The target is a type II toxin-antitoxin system HicB family antitoxin from Peribacillus.

Target sequence: MPIYQFYALIEPRDDSFFVKFPDIESCFTEGTTLSEAVNLAEETLGVYLSFCEDERAEIPKASPLNQMEVIQGTSLVLVQVNTDHFKGRT

Starting minibinder: SSEERFLRAARRYLEEVRRRNPRLGRVVEEVMREYGITEDQMAIMLLIASAALEMGIDVEIYPVDMPPESYERFGEASRRVQEAMRRERRRQ

Predicted starting complex, target first:
Amino acid sequence: MPIYQFYALIEPRDDSFFVKFPDIESCFTEGTTLSEAVNLAEETLGVYLSFCEDERAEIPKASPLNQMEVIQGTSLVLVQVNTDHFKGRT
Amino acid sequence: SSEERFLRAARRYLEEVRRRNPRLGRVVEEVMREYGITEDQMAIMLLIASAALEMGIDVEIYPVDMPPESYERFGEASRRVQEAMRRERRRQ
């Protein structure tokens, strides 16, 4: 129940790495380094989903990999979070 | 382009792995051969895996220009490469 997996799309930019979750329109972030972007992807997803749990809001449905659009210049990364690790961070 | 700069950084990282970490380099070559992964795909996979390892995050990595029929193969490759990277980190 508290463990979720969602695909993040990582797009290199001139001075940063943009990250979005295709299945969660409001869930996106940007890091100035790749390491920061990967960390923020996990943190942003975990905080978002933990908030959904706390508010008893509808949790978005994760699409399987074969439904993801391949976008040139980007990479897909399957991010796993345990929302128990993010309780109290909001 | 930003894509070209990212790929160049990834290529440099792969070259550094080959030069400075022979054990990891052997796993990389075996995975590329076994799973039919191109040099550029492996380079990107390694660079993102390195970032994830630095942050203590487990991920599956699917580099650019990967056709959908390759997805299962890439998931396995990603796990093998990341396990090898974790192993080498513990040795250091």

All structures and binding changes here come from a computer model's assessment of each variant's interface, not from measurement.

## Mutant 1: E54Q

Q: What does E54Q do in the binder's third helix?

A: Predicted binding is reduced against the starting design, which is the initial reference. Glutamate and glutamine both hydrogen-bond to target S35, so the contacts do not explain the drop, though the lost negative charge may matter.

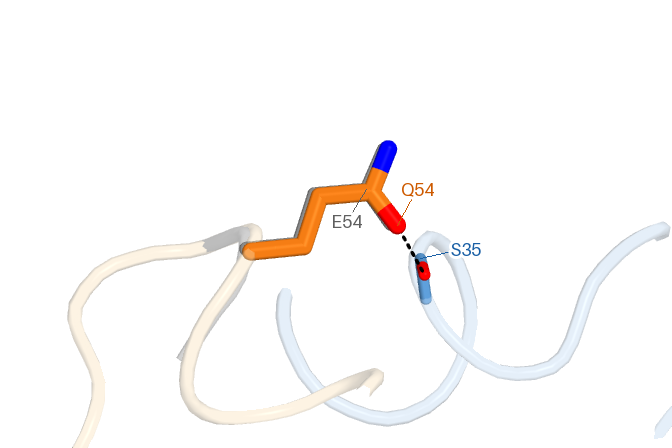
E54Q near target S35, with the old side chain gray, the new one orange and the target's residues blue. The close-ups each come from a single predicted structure, whose polar contacts are dashed; the text counts only contacts that most of the models share.

## Mutant 2: I44L

Q: How does I44L, in the same helix, compare?

A: It reduces predicted binding. Isoleucine grazes target S75, whereas leucine has no lasting target contact. The different branching may fit this spot less well.

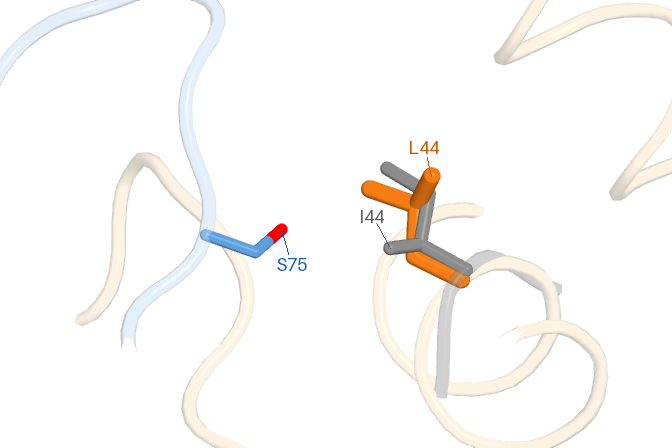
I44L beside target S75.

## Mutant 3: S2W, L47F, M55Y, V59N

Q: What if S2W, L47F, M55Y and V59N come together?

A: Predicted binding is greatly reduced. In the reference, binder S2 hydrogen-bonds to target D14, L47 meets target L34, M55 lies against target S35 and N39, and V59 touches target V77. The mutant cannot be placed reliably. Aromatic bulk or the polar asparagine could be responsible.

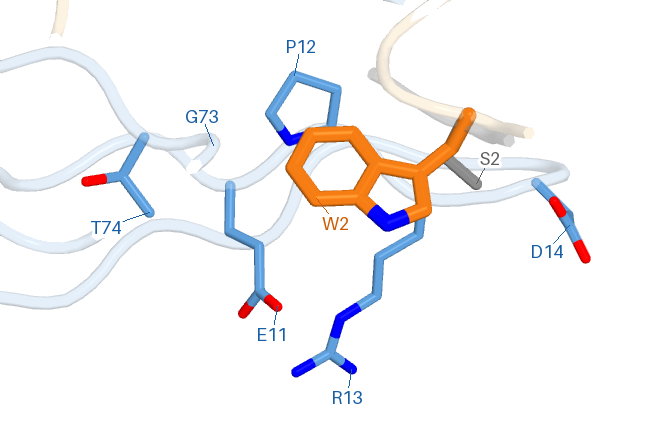
S2W among target residues including P12, R13 and D14.

## Mutant 4: F6Y, M55S, E60F, Y71R

Q: How do F6Y, M55S, E60F and Y71R fare?

A: They sharply reduce predicted binding. Binder F6, in the first helix, nestles against target P12, F17 and L34; tyrosine loses L34 and hydrogen-bonds to target S75. Binder S55 trades packing for a hydrogen bond to the target's S35 backbone, F60 keeps its contacts, and R71 bonds to the backbone of target L65 and M68. The new bonds may not repay the lost packing.

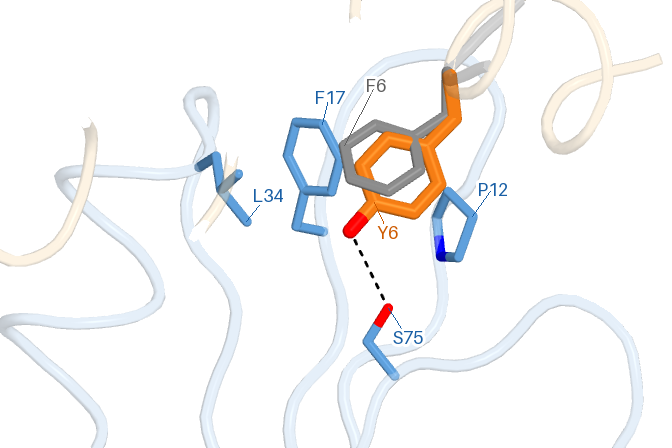
F6Y with target P12, F17, L34 and S75.

## Mutant 5: F6L, I48Y, E54R, E60D

Q: What follows from F6L, I48Y, E54R and E60D?

A: Predicted binding is much reduced. Binder F6 and I48 originally share target L34, E54 bonds to target S35, and E60 pairs its backbone with target L78. With no trustworthy placement for the mutant, the cause remains unclear.

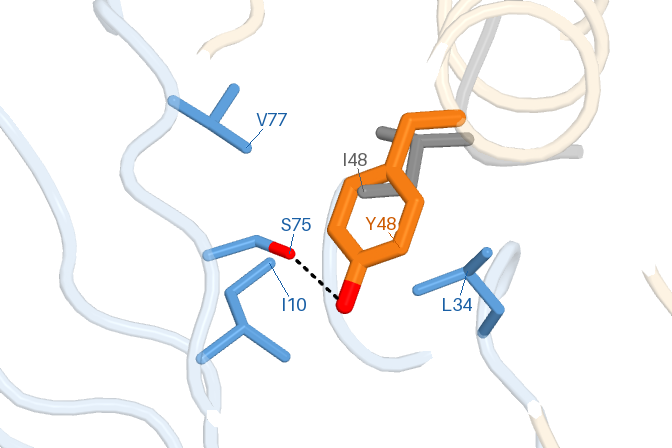
I48Y with target I10, L34, S75 and V77.

## Mutant 6: F6I, Y71F

Q: And F6I paired with Y71F?

A: The pair strongly reduces predicted binding, and the new contacts are uncertain. One mutation removes the ring facing target P12, F17 and L34, while the other removes a hydroxyl from the fourth-helix residue touching target L65 and N66. Either could contribute.

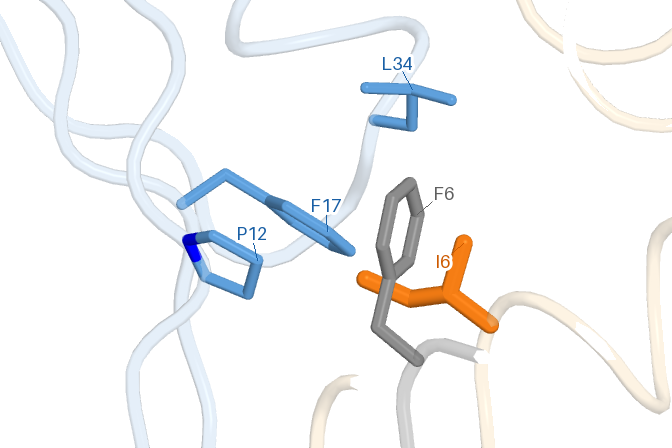
F6I facing target P12, F17 and L34.

## Mutant 7: F6M

Q: What does F6M do alone?

A: Predicted binding is greatly reduced. Methionine still reaches target P12, F17 and L34, so being hydrophobic seems insufficient. Phenylalanine's rigid, wholly nonpolar ring probably fits best, consistent with the mutants carrying tyrosine, leucine or isoleucine here.

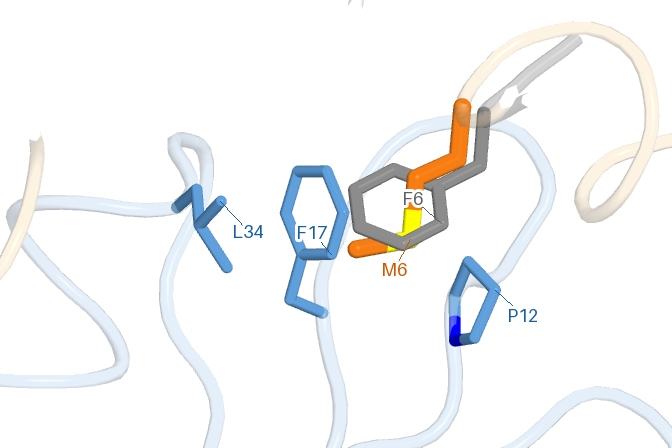
F6M against target P12, F17 and L34.

## Mutant 8: A51R

Q: What happens with A51R in the third helix?

A: A large reduction in predicted binding follows. Alanine sits against target L34 and S35, where a long, charged arginine probably lacks room, although the mutant's bound arrangement is unresolved.

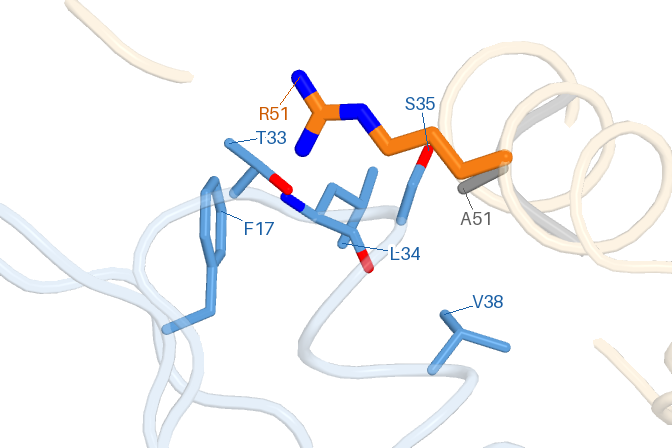
A51R laid onto the earlier design's pose, near target L34, S35 and V38.

## Mutant 9: M66V

Q: How does the loop mutation M66V turn out?

A: Predicted binding is improved, and this mutant becomes the reference. Both side chains only brush target V70, so the contacts leave the gain unexplained.

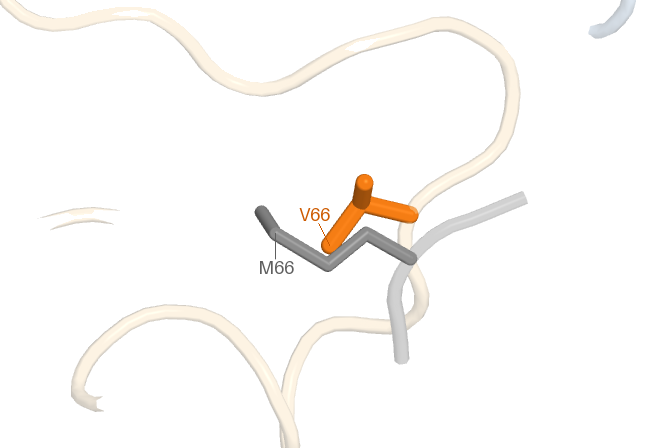
M66V, with no target residue close enough to be drawn.

## Mutant 10: S2P, V64P

Q: What comes of adding S2P and V64P?

A: They improve predicted binding and join M66V in the reference. Binder P2 rests against target P12, R13 and D14, giving up serine's hydrogen bonds to D14; binder R5 also loses its bond to that residue's backbone. Binder P64 keeps target G73 and T74, and swaps a backbone hydrogen bond to target S75 for packing. Proline may usefully stiffen the helix start, the loop or both.

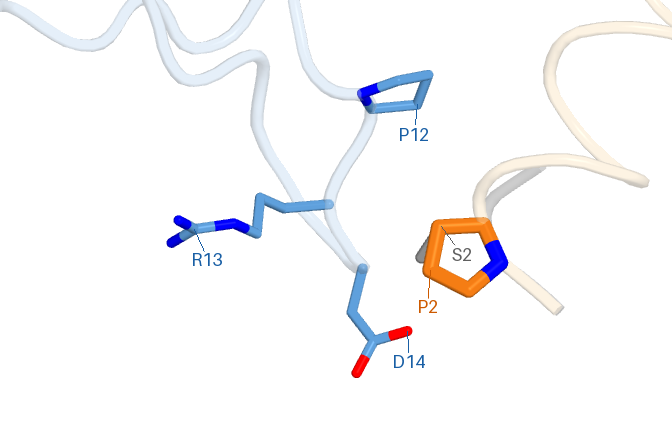
S2P beside target P12, R13 and D14.

## Mutant 11: M55E, Y62I, Y71K, R80E

Q: Where do M55E, Y62I, Y71K and R80E lead?

A: Predicted binding improves, and all four carry forward into the new reference. Binder E55 keeps target S35 and N39. On the binder's strand, I62 loses target Y7 but retains L65 and the backbone pairing with L76, while binder E60 gains a hydrogen bond to Y7. Binder K71 bonds to the backbone of target L65 and M68 and touches L65 and V70. Position 80 has no persistent target contact either way. Lysine's amine suits backbone carbonyls, but no single mutation can take the credit.

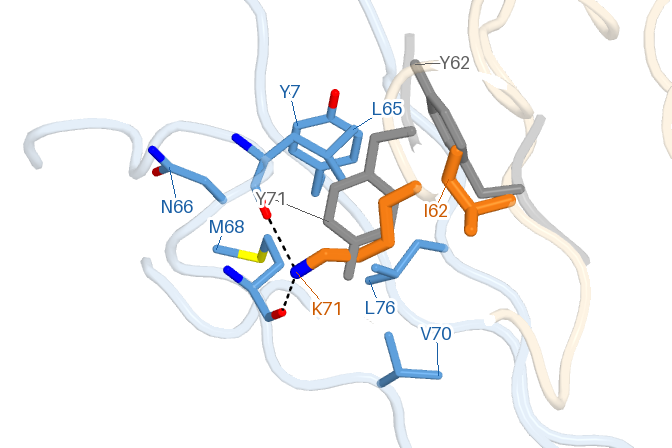
Y62I and Y71K with target Y7, L65, N66, M68, V70 and L76.

## Mutant 12: P2V, I61V, I62V, E72Y

Q: What is the effect of P2V, I61V, I62V and E72Y?

A: Predicted binding is sharply reduced. Binder V2 and V61 keep their predecessors' contacts, and Y72 leans more fully on target L65. Binder V62 retains backbone pairing with target L76 but loses packing there. That loss, or a looser helix start without proline, may be costly.

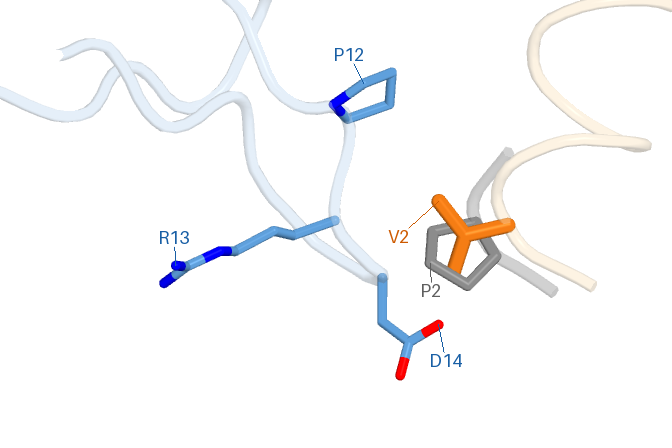
P2V next to target P12, R13 and D14.

## Mutant 13: E3V, I48Y, E54W, E55Y

Q: How about E3V, I48Y, E54W and E55Y?

A: Together they greatly reduce predicted binding. E3V removes a negative charge near target E11, and binder Y48 reaches beyond target L34 to I10, V38, S75 and V77. Binder Y55 keeps its neighbours, but W54 loses the hydrogen bond to target S35, and binder P2 leaves target P12. Broader hydrophobic contact apparently does not guarantee a better fit.

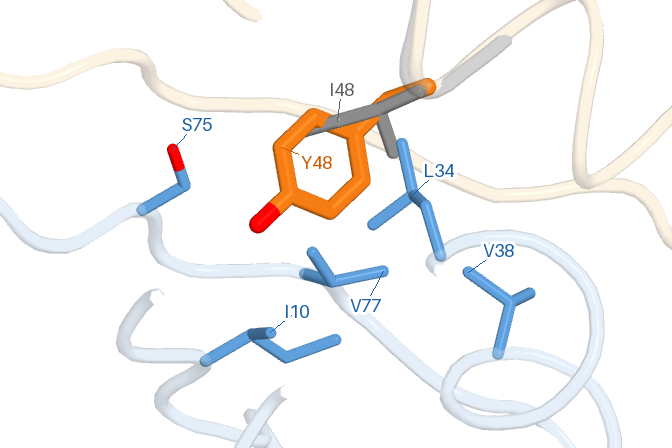
I48Y amid target I10, L34, V38, S75 and V77.

## Mutant 14: L47A, A51V, I62M, P64V

Q: What results from L47A, A51V, I62M and P64V?

A: Predicted binding is heavily reduced, and no dependable complex emerges. In the reference, binder L47 and A51 meet target L34, I62 meets target L65 and L76, and P64 meets target G73 and T74. Reshaping all of these may disturb several patches at once.

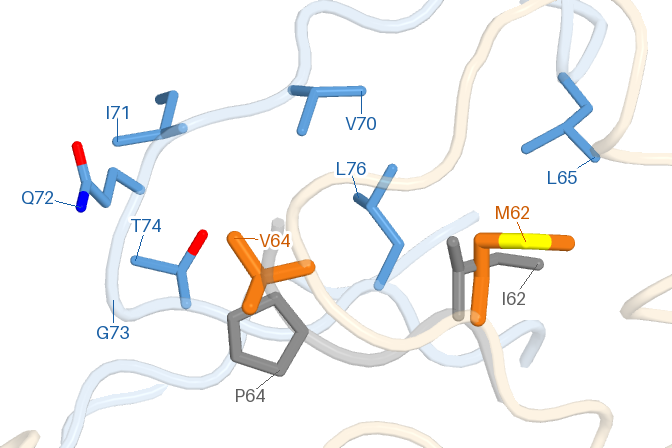
P64V and I62M near target L65, G73, T74 and L76.

## Mutant 15: P2A, A52E

Q: How does P2A with A52E compare?

A: It leaves predicted binding much reduced. Binder A2 loses target D14, and E52 lacks alanine's faint contact with target V38. Despite new contacts elsewhere, binder I48 leaves target L34, and binder E54 and E55 leave target S35, suggesting that the third helix shifts.

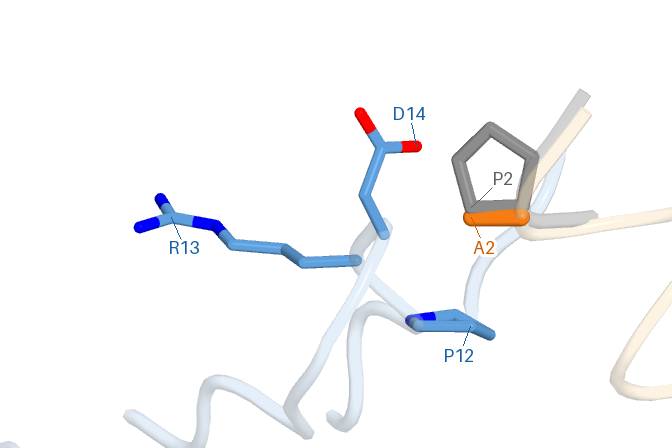
P2A with target P12, R13 and D14.

## Mutant 16: I57H

Q: What does I57H do in the loop after the third helix?

A: Predicted binding is reduced. Isoleucine contacts target V38 and E42; histidine hydrogen-bonds to E42 but loses V38, and binder I48 loses target L34. Nonpolar packing seems worth more here than the added bond.

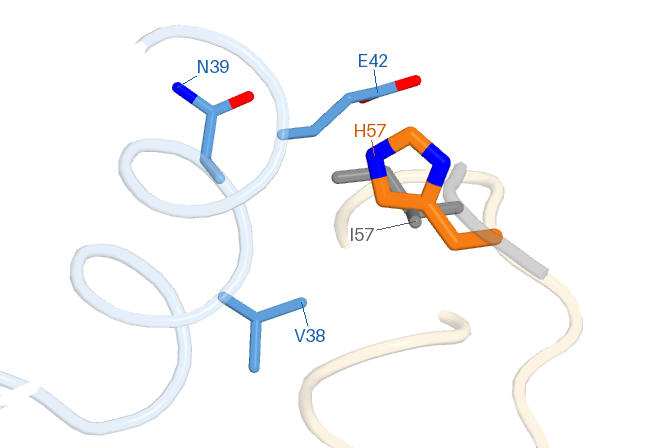
I57H near target V38, N39 and E42.

## Mutant 17: E60M, K71L

Q: What if E60M accompanies K71L?

A: The combination reduces predicted binding. Binder M60 stays paired with target L78 but touches Y7 without hydrogen-bonding. Binder L71 still meets target L65, but loses V70 and the bonds to the L65 and M68 backbone. Polar side-chain tips probably help at one or both positions.

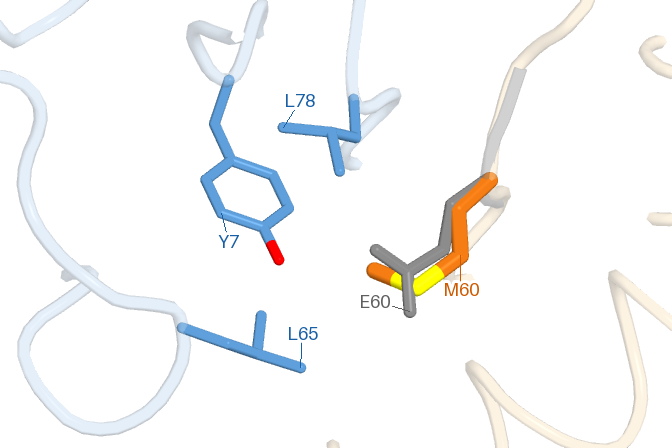
E60M with target Y7, L65 and L78.

## Mutant 18: E3M, E54L, P63H, V66M

Q: How do E3M, E54L, P63H and V66M fare?

A: Predicted binding is strongly reduced. Binder M3 gains target P12 and G73, but L54 cannot hydrogen-bond to target S35. Binder H63 loses light contact with target T74 and S75, and M66 with target V70. The bond from binder E60 to target Y7 also disappears. The earlier single mutations suggest that positions 54 and 66 contribute.

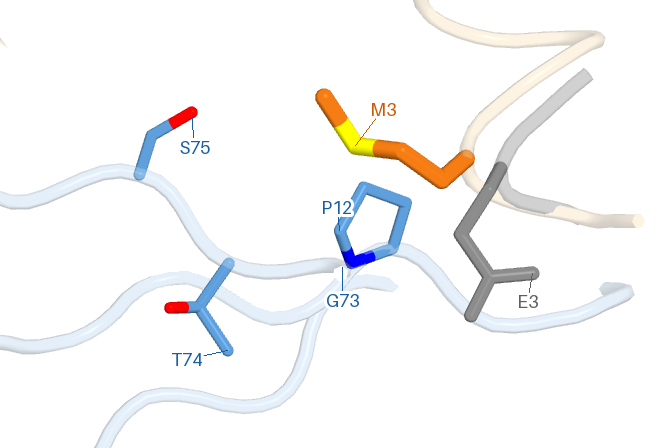
E3M near target P12, G73, T74 and S75.

## What the target wants

The best design is mutant 11, with predicted binding greatly improved over the start. It carries S2P, M55E, Y62I, V64P, M66V, Y71K and R80E.

Final sequence: SPEERFLRAARRYLEEVRRRNPRLGRVVEEVMREYGITEDQMAIMLLIASAALEEGIDVEIIPPDVPPESKERFGEASREVQEAMRRERRRQ

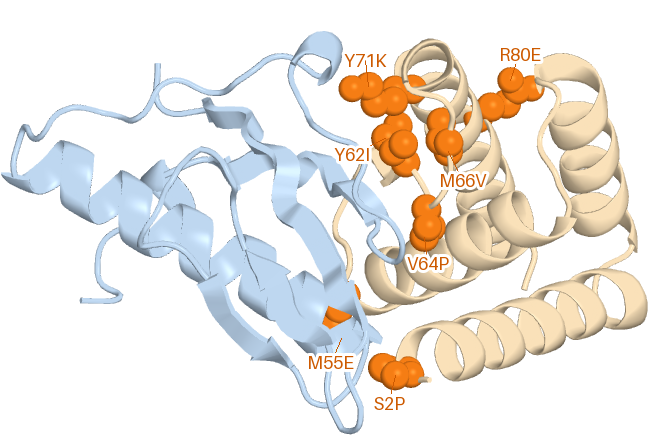
The final complex, with the target pale blue, the binder pale orange and side chains that differ from the start as orange spheres.

The predictions favor hydrophobic cover for target P12, F17 and L34, supplied by binder F6 with L47, I48 and a small A51 around L34. Single mutations also support binder E54 beside target S35, I57 against target V38, isoleucine at 44 and valine at 66.

The favored binder pairs its strand backbone at 60 and 62 with target L78 and L76, and its R5 forms a salt bridge with target D14. Prolines at 2 and 64, isoleucine at 62, and hydrogen-bonding E60 and K71 are supported only by combined mutations.

The predictions argue against replacing binder F6, crowding position 51, removing glutamate at 54, or trading snug nonpolar contact at 57 for a hydrogen bond.